Designing a minibinder against Flavobacterium TonB

How does a small protein grip a surface that is part strand, part helix and part loop? That is the problem posed by this site on the energy transducer TonB from Flavobacterium. It has backbone groups available for hydrogen bonding, greasy side chains to cover, and positive charges nearby, and a partner must accommodate them all with one fold. Every structure and binding effect we will discuss is computed by a model rather than measured.

Here is the target: MKRILTQSFVLVILIFMSTKSMAQENTSKDEDRPLEMKVDSIEKKPDFPGGINKFYRFVGKNFKVPEKALKYGGKVKLQFIIEKDGTLSDIKAVEDIGYGTGEEAVRVIKLSPKWIPGSNNGLPVRVLYKLPITLTPAM

And here is our 66-residue starting binder: MNEEEIEKVLKKYPEVLKPMAEFFLDKYRKGEKPQFIFLQLSDEDEEESDKIFKKFRKEFIEAVKQ

The two are predicted to dock like this:
């Protein structure tokens, strides 16, 4: 009876220590590079809370298109990191059409709630998310 | 505006295009200058997304103008 109780207590401690050690190892800079969204190594991809349809609605609701971008249209290519805690970081326009359009797109993404992070084997991973935005000319 | 044809077009295309269509329609009904803001489809590459957007825009606008 005492030996069984002692083994159960040690097993619980080992599981607890193993889970903490794994979380801490994910903070290494070389090992903590964000995975690209389309890499097959991401078992569970990150998602906007409530699903991708709500992300599209969120962007459309908040995006104030500059007047010259309304006239000509074009593409803005955003990039950001979805962190292990679901926060967004390194939000930038890597391609822009000008007129303040890239800055507006960055502003909107900064308003985002936390995402559901991507994961592998039940552990969160950092994901690089690339988001081309296509604006059509206004009618 | 042919609402039956609009719904028909929306059913042919990925569900993620519905929010964009709704924002377009909101502006259209208010007499404002509507436009599409297309976000690349998460499961498609940029080229495939662009093909889908072009077809969708054409069919959707045709239904709106009926």
């Amino acid at each position: 009876m005492k030996r069984i109780l002692t083994q159960s207590f040690v097993l619980v401690i080992l599981i607890f220590m193993s889970t903490k050690s794994m979380a801490q190892e994910n903070t290494s800079k070389d090992e903590d590079r964000p995975l690209e969204m389309k890499v097959d190594s991401i078992e569970k991809k990150p998602d906007f809370p409530g699903g991708i349809n709500k992300f599209y609605r969120f962007v459309g609701k908040n995006f104030k298109v500059p007047e010259k971008a309304l006239k000509y249209g074009g593409k803005v290519k955003l990039q950001f990191i979805i962190e292990k805690d679901g926060t967004l970081s390194d939000i930038k326009a890597v391609e822009d059409i000008g007129y303040g359009t890239g800055e507006e797109a960055v502003r909107v993404i900064k308003l985002s709630p936390k995402w559901i992070p991507g994961s592998n084997n039940g552990l969160p991973v950092r994901v690089l998310y690339k988001l081309p935005i296509t604006l059509t000319p206004a009618m | 505006m042919n609402e039956e044809e609009i719904e028909k077009v929306l059913k042919k295309y990925p569900e993620v295009l519905k929010p964009m269509a709704e924002f377009f329609l909101d502006k259209y009904r208010k007499g404002e200058k509507p436009q599409f803001i297309f976000l690349q489809l998460s499961d498609e590459d940029e080229e495939e997304s662009d093909k889908i957007f072009k077809k969708f825009r054409k069919e959707f606008i045709e239904a709106v103008k009926q």

In the starting model, the binder's single strand pairs with TonB around target Thr134. Its second helix lies against the helix bearing target Tyr56, and its third brings acidic residues to target Lys75 and Lys77. Each design is made from the best so far, which I call the parent. Residues belong to the binder unless I assign them to the target.

We begin with Phe23→Tyr + Lys33→Glu + Leu39→Asn. Phe23 rests against target Arg57, Gly60 and Lys61, Lys33 grazes the target's tail, and Leu39 sits among target Phe55, Tyr56, Val59 and Ile133. The predicted binding outcome, relative to the parent, is a large loss. The model cannot place this binder reliably, so there are no new contacts to read. A short polar group in a greasy patch is a plausible culprit, but the edits cannot be separated.

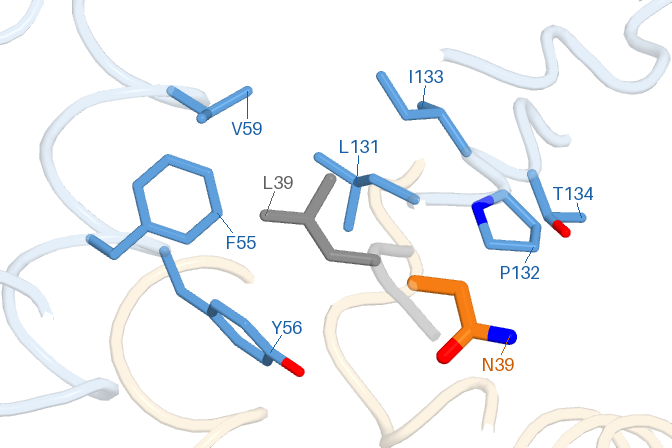
Leu39→Asn, laid onto the parent's pose near target Phe55, Tyr56, Val59 and Ile133, with the old side chain gray, the new one orange and target residues blue. Dashes in these pictures mark polar contacts in a single prediction; the discussion ignores those that don't recur across predictions.

Phe24→Ser changes a second-helix ring that leans on target Met139. Here predicted binding goes down. Serine keeps no lasting contact with the target, and the hydrogen bond from the Leu39 backbone to target Tyr56 also disappears. The ring probably both covers the methionine and helps seat the binder.

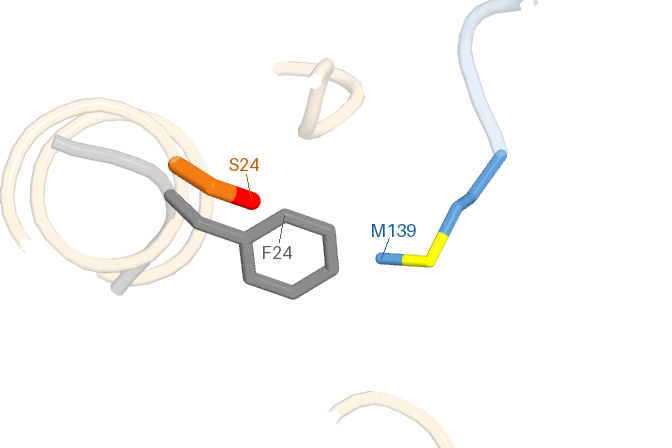
Phe24→Ser beside target Met139.

Leu39→Tyr alters the strand leucine alone, in its patch around target Tyr56 and Val59. Swap it in and we expect a weaker binder. Tyrosine hydrogen-bonds to the backbone of target Tyr56 and Gly60 and reaches target Leu131, but gives up target Phe55. Contacts shift elsewhere too, suggesting that making room for the ring costs more than its hydrogen bonds return.

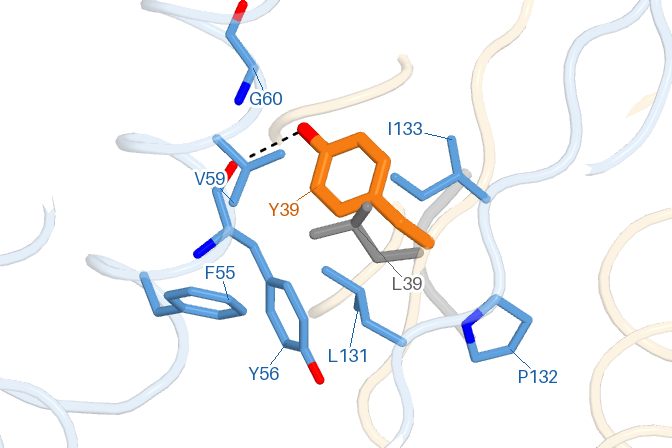
Leu39→Tyr among target Phe55, Tyr56, Val59, Gly60 and Leu131.

Pro34→Ala lies in the loop before the strand, where proline touches target Met139 and shares a backbone hydrogen bond with it. This design is predicted to outperform the parent, and takes its place. Alanine keeps the hydrogen bond without the side-chain contact, and neighbouring Lys33 gains a salt bridge to target Glu67. Removing proline's constraint may let the loop settle more comfortably.

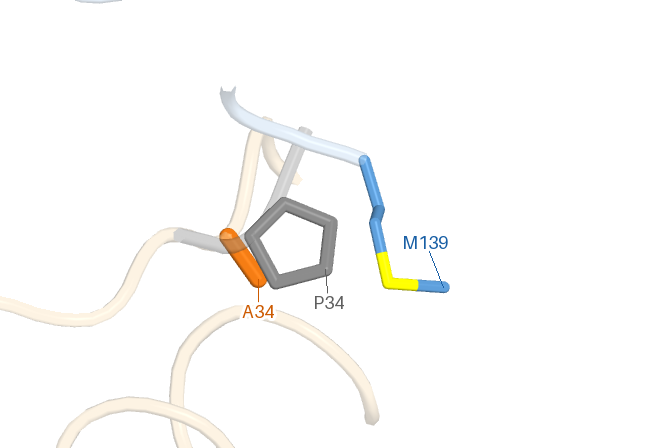
Pro34→Ala next to target Met139.

In the loop after the strand comes Ser42→Pro + Asp45→Glu. Ser42 contacts target Met37, while Asp45 has no regular partner. The computed outcome is a gain in binding, and both edits carry forward. Pro42 only brushes target Ile52 and Tyr56, Glu45 stays free, and Ile37 regains a contact with target Val65. Proline might stiffen the loop usefully, though either edit could be responsible.

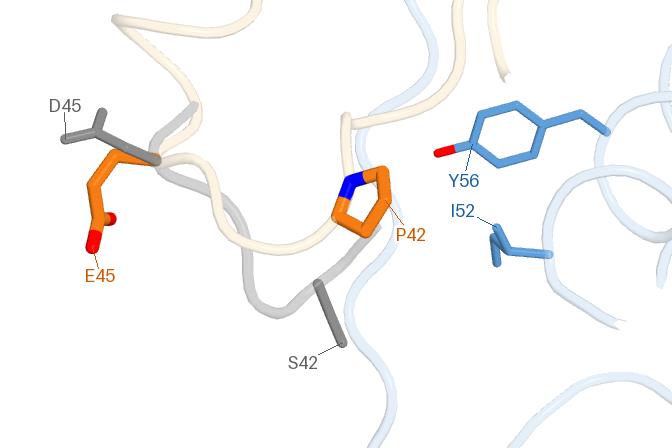
Ser42→Pro + Asp45→Glu near target Ile52 and Tyr56, with the old binder laid onto the new pose.

Met20→Ala shortens a second-helix side chain that lies against target Tyr56. Modelled binding goes up, and this becomes the parent. Alanine makes no steady target contact, Phe53 now meets target Thr134, and Leu39 lets go of target Ile133. Those contacts do not clearly explain the gain; perhaps methionine was crowding the interface.

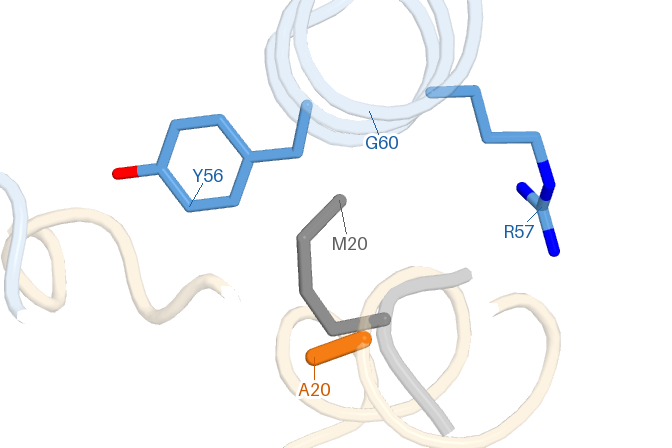
Met20→Ala opposite target Tyr56, Arg57 and Gly60.

Phe38→Tyr adds a hydroxyl to a strand residue that pairs with the backbone of target Thr134 and covers target Thr136. With this swap, the binder is predicted to end up weaker. The pairing survives and tyrosine touches both threonines, but Phe53 loses target Thr134. The hydroxyl may disturb how the binder's own rings fit together.

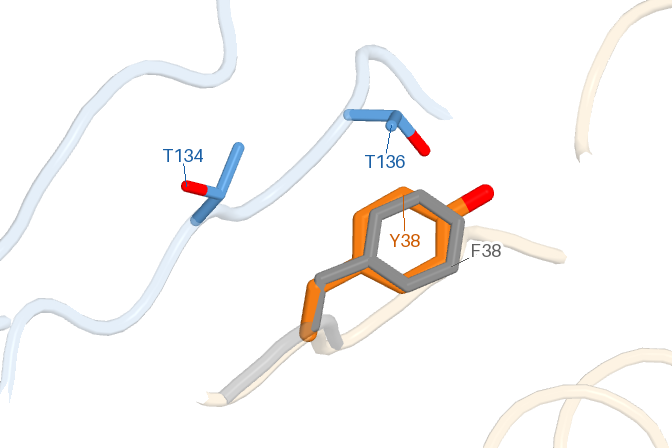
Phe38→Tyr over target Thr134 and Thr136.

Leu39→Ile moves a branch in the side chain that now contacts target Phe55, Tyr56, Val59 and Leu131. Its computed binding underperforms the parent's. Isoleucine misses target Phe55 while keeping the rest. Since these isomers are similarly greasy, shape is the likely difference.

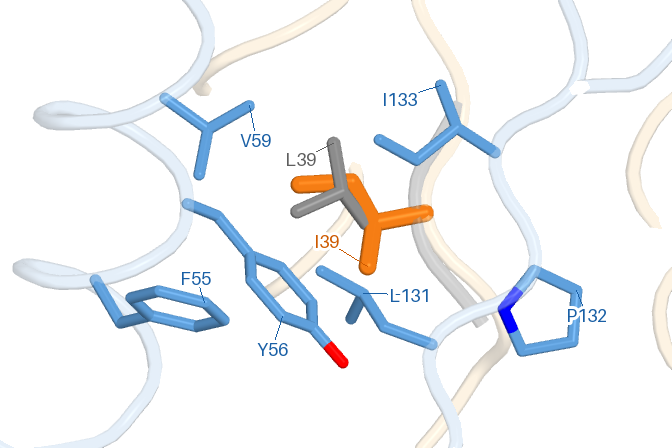
Leu39→Ile among target Phe55, Tyr56, Val59 and Leu131.

Gln40→Arg sits just past the strand, where glutamine rests on target Pro132 and its backbone hydrogen-bonds to target Pro132 and Tyr56. Against the parent, the predicted result is a loss of binding. Arginine comes close to target Lys38, and the backbone bond to target Pro132 is gone. Repulsion between positive charges may be loosening this end of the pairing.

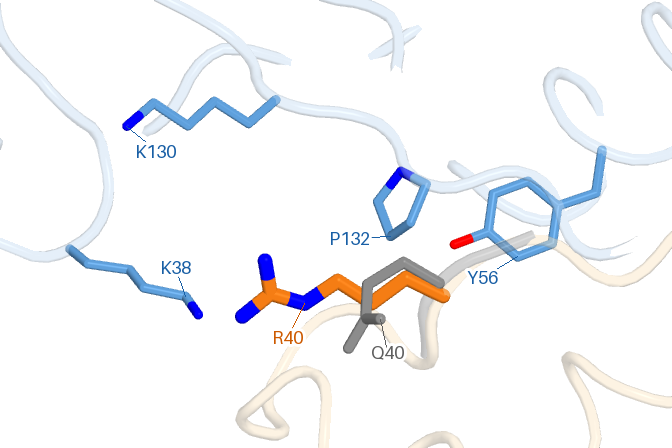
Gln40→Arg with target Lys38, Tyr56, Lys130 and Pro132.

Lys27→Arg changes a second-helix residue with no consistent target contact. Predicted binding stays put, and we keep the parent. Arginine merely skims target Phe63, so the same charge at the margin apparently makes little difference.

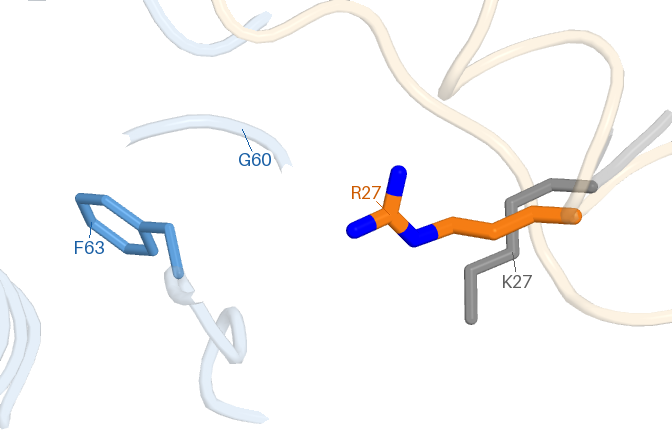
Lys27→Arg near target Gly60 and Phe63.

Now take Phe23→Val + Leu39→Ile. Phe23 spans target Arg57, Gly60 and Lys61, and Leu39 occupies its hydrophobic patch. Put these in and the model gives a weaker binder. Valine reaches only target Gly60, isoleucine again misses target Phe55, and Glu46 leaves target Pro132. Because Leu39→Ile already loses alone, we cannot assign a cost to valine.

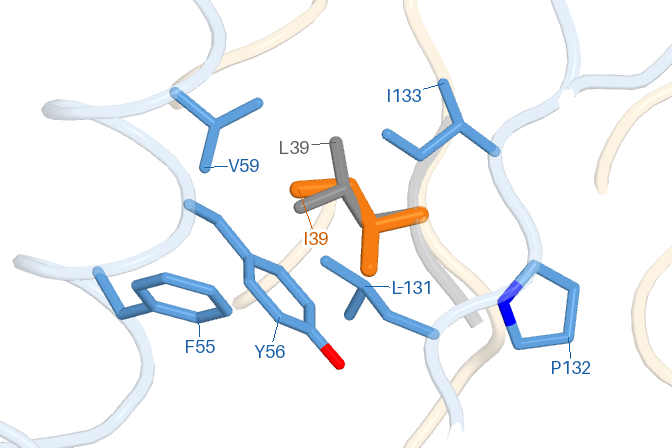
The Leu39→Ile edit of this pair, with target Phe55, Tyr56, Val59 and Leu131.

Val16→His + Leu41→Ile + Glu44→Leu spans the second helix and the loop after the strand. Val16 sits against target Tyr56, Leu41 grazes it, and Glu44 has no stable target contact. In predicted binding this design outperforms the parent, so we build on it. His16 lightly touches target Ile52, Asn53 and Tyr56, while neither loop residue engages TonB. Elsewhere, Gln35 gains a hydrogen bond to the backbone of target Ala69, and Leu39 recovers target Ile133. The benefit looks indirect and belongs to the set.

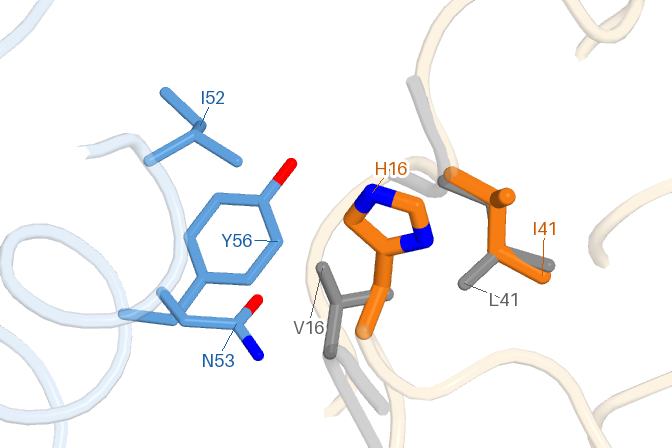
Val16→His + Leu41→Ile near target Ile52, Asn53 and Tyr56.

His16→Thr + Leu39→Gln + Gln40→Phe replaces that lightly touching histidine, the leucine on target Tyr56, Val59, Leu131 and Ile133, and the glutamine on target Pro132. The predicted binding outcome is a wash, and the parent stays. Thr16 meets target Tyr56, and Gln39 retains only target Tyr56 and Leu131. Phe40 spreads over target Tyr129, Leu131 and Pro132 but loses the backbone bond to that proline. Gains may be offsetting losses; at any rate, a polar residue at position 39 can be tolerated in this company.

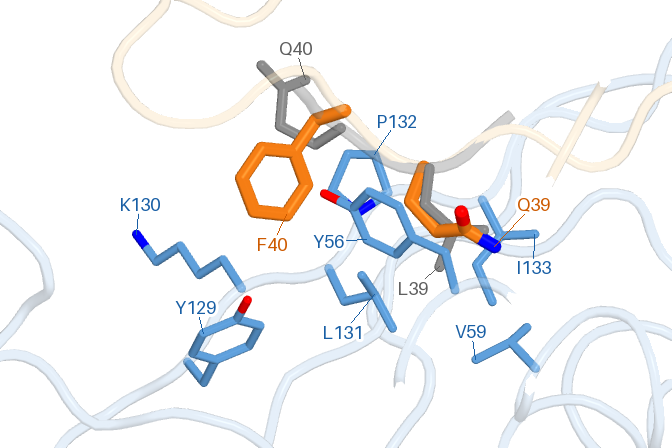
Leu39→Gln + Gln40→Phe among target Tyr56, Val59, Tyr129, Leu131 and Pro132.

Glu15→Phe + Lys18→Arg + Lys65→Arg alters helical positions at the rim. The Glu15 backbone hydrogen-bonds to target Asn53, while the lysines brush target Arg57 and Met139, respectively. Computed binding holds steady, and the edits are not kept. Phe15 preserves the bond and leans on the asparagine, Arg18 has no lasting contact, and Arg65 remains marginal. The added contact is perhaps too exposed to matter.

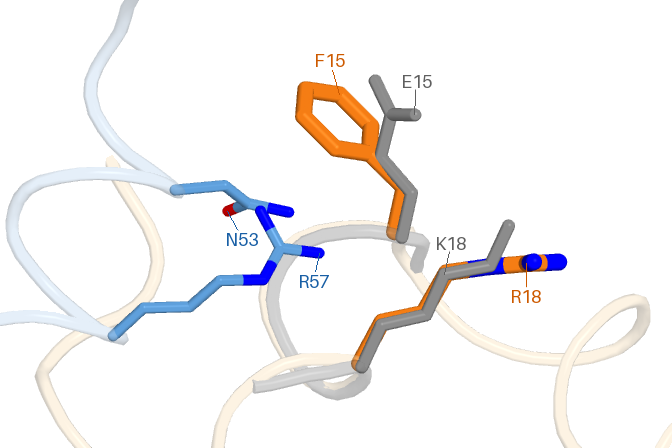
Glu15→Phe + Lys18→Arg beside target Asn53 and Arg57.

Consider Pro19→Asn + Ile37→Phe + Arg57→Gln. Pro19, in the second helix, nestles against target Asn53, Tyr56 and Arg57. Ile37, on the strand, contacts target Phe63 and Leu135, and the binder's own Arg57, in the third helix, meets target Thr136. Swap these in and the predicted binder is far weaker. Asn19 and Gln57 hardly reach their partners. Phe37 touches more of TonB, adding target Val59, Gly60 and Ile133, yet Gln35 loses target Ala69 and Leu70. The ring may wedge the surfaces apart, though any of the edits could contribute.

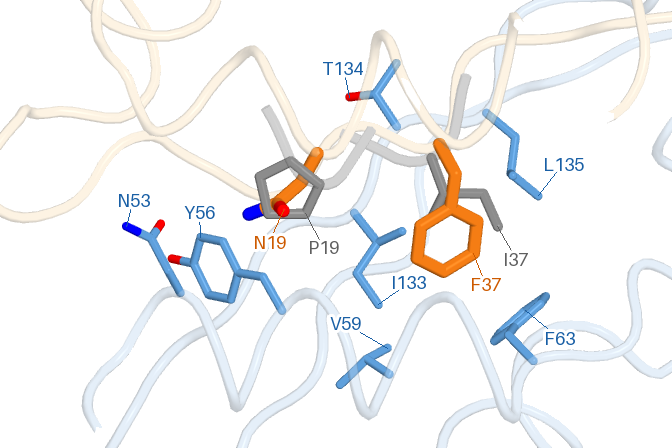
Ile37→Phe + Pro19→Asn with target Asn53, Tyr56, Val59, Phe63 and Leu135.

Gln35→Asn shortens a loop residue that touches target Leu70 and Ala138 and hydrogen-bonds to the backbone of target Ala69 and Thr136. Its modelled binding parallels that of the parent, which we retain. Asparagine gives up only the bond to target Ala69, and Ile37 picks up target Val65. That bond therefore seems dispensable, or easily compensated.

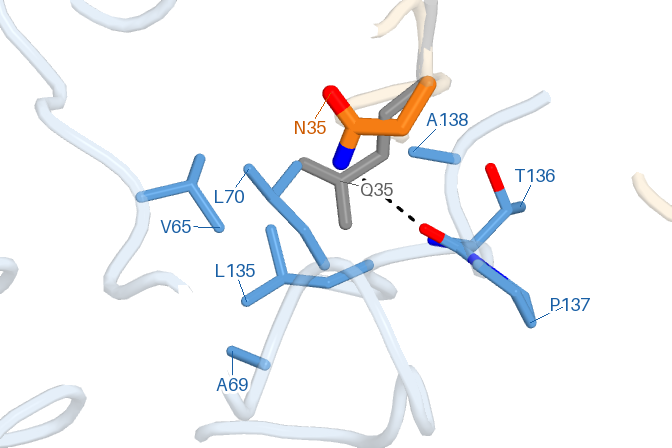
Gln35→Asn among target Ala69, Leu70, Thr136 and Ala138.

Pro19→Gln changes just the proline lying against target Asn53, Tyr56 and Arg57. Compared with the parent, the computed outcome is a loss of binding. Glutamine engages only target Arg57, hydrogen-bonding to it, while Glu22 loses its salt bridge to that arginine and Glu15 its bond to target Asn53. Proline's compact ring probably fits here without competing for the arginine.

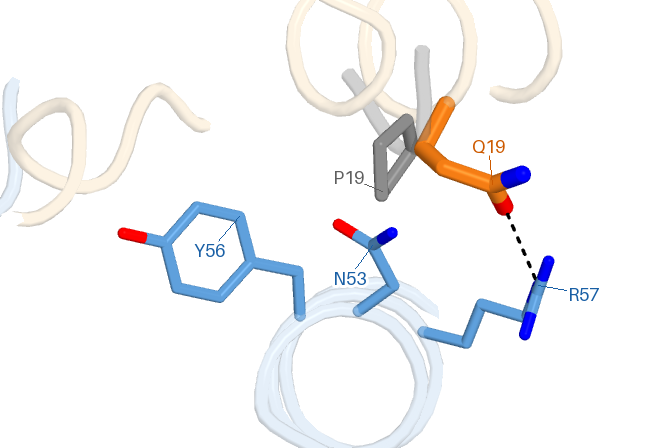
Pro19→Gln against target Asn53, Tyr56 and Arg57.

Ala34→Pro + Gln35→Ala edits the loop along the target's tail. Ala34 pairs with the backbone of target Met139, and Gln35 bridges target Ala69, Leu70, Thr136 and Ala138. Predicted binding drops. Pro34 pairs with target Ala138 instead, Ala35 makes only glancing contacts, Phe24 leaves target Met139, and Phe36 loses part of its hold on target Thr136. The loop appears to slip. Proline was already less favored here, so the cost of removing the amide is uncertain.

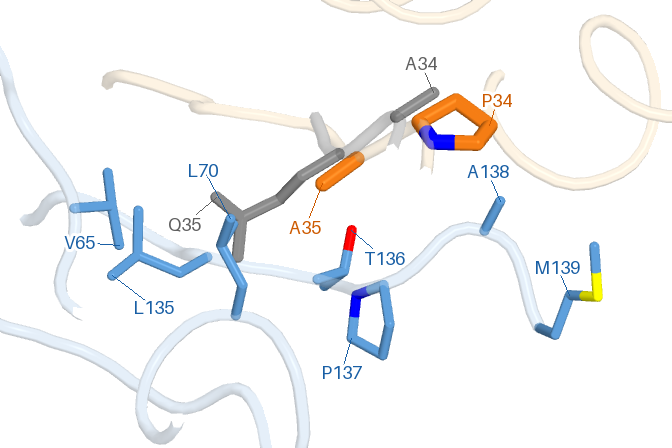
Ala34→Pro + Gln35→Ala along target Leu70, Thr136, Ala138 and Met139.

Glu15→Met changes the residue whose backbone bonds to target Asn53. Swap it in and the design is expected to bind much like the parent, which stays. The bond persists, as it did with phenylalanine, presumably because it does not depend on the side chain.

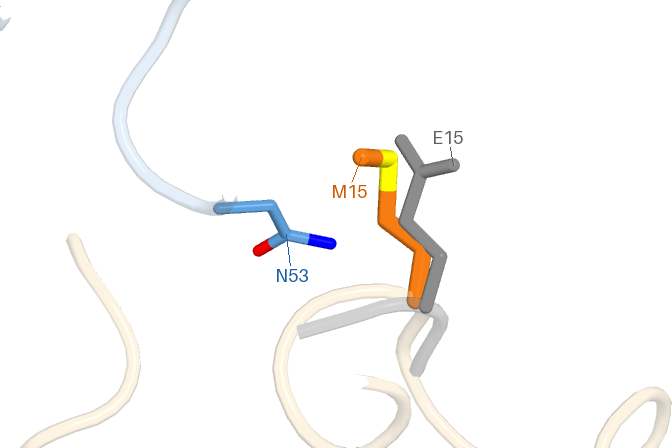
Glu15→Met beside target Asn53.

The best design thus carries Val16→His + Met20→Ala + Pro34→Ala + Leu41→Ile + Ser42→Pro + Glu44→Leu + Asp45→Glu. It is predicted to bind far better than the start, and its interface is modelled with confidence.

Its sequence is: MNEEEIEKVLKKYPEHLKPAAEFFLDKYRKGEKAQFIFLQIPDLEEEESDKIFKKFRKEFIEAVKQ

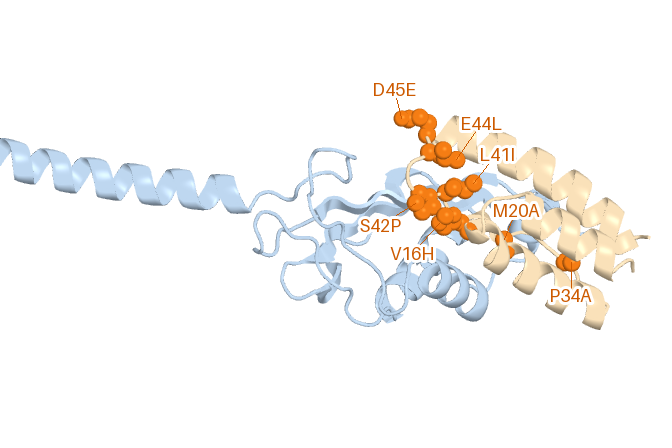
The final complex, with the target pale blue, the binder pale orange and side chains that differ from the start as orange spheres.

So what does this target want? The predictions favor a binder whose backbone, through residues 34, 36, 38 and 40, pairs with target Met139, Thr136, Thr134 and Pro132. Along that stretch they favor leucine at 39 for the patch around target Tyr56, phenylalanine over tyrosine at 38, and alanine over proline at 34. Either glutamine or asparagine serves at 35. Ile37 covers target Phe63 and Leu135, though it is never varied alone.

On the second helix, the predictions favor compact proline at 19, small alanine at 20, and phenylalanine at 24 against target Met139. Acidic residues meet the surrounding charges, Glu22 at target Arg57, Asp43 at target Lys45, Glu46 at target Lys75 and Lys77, and Asp50 at target Lys75, although no edit tests them. Positions 15 and 27 look tolerant.

The predictions disfavor tyrosine or isoleucine at 39, arginine at 40 near target Lys38, glutamine at 19 and serine at 24. More contacts at an edited residue are no guarantee of a gain. The modelled improvements come from keeping the strand's side chains and adjusting the helix and loops around them.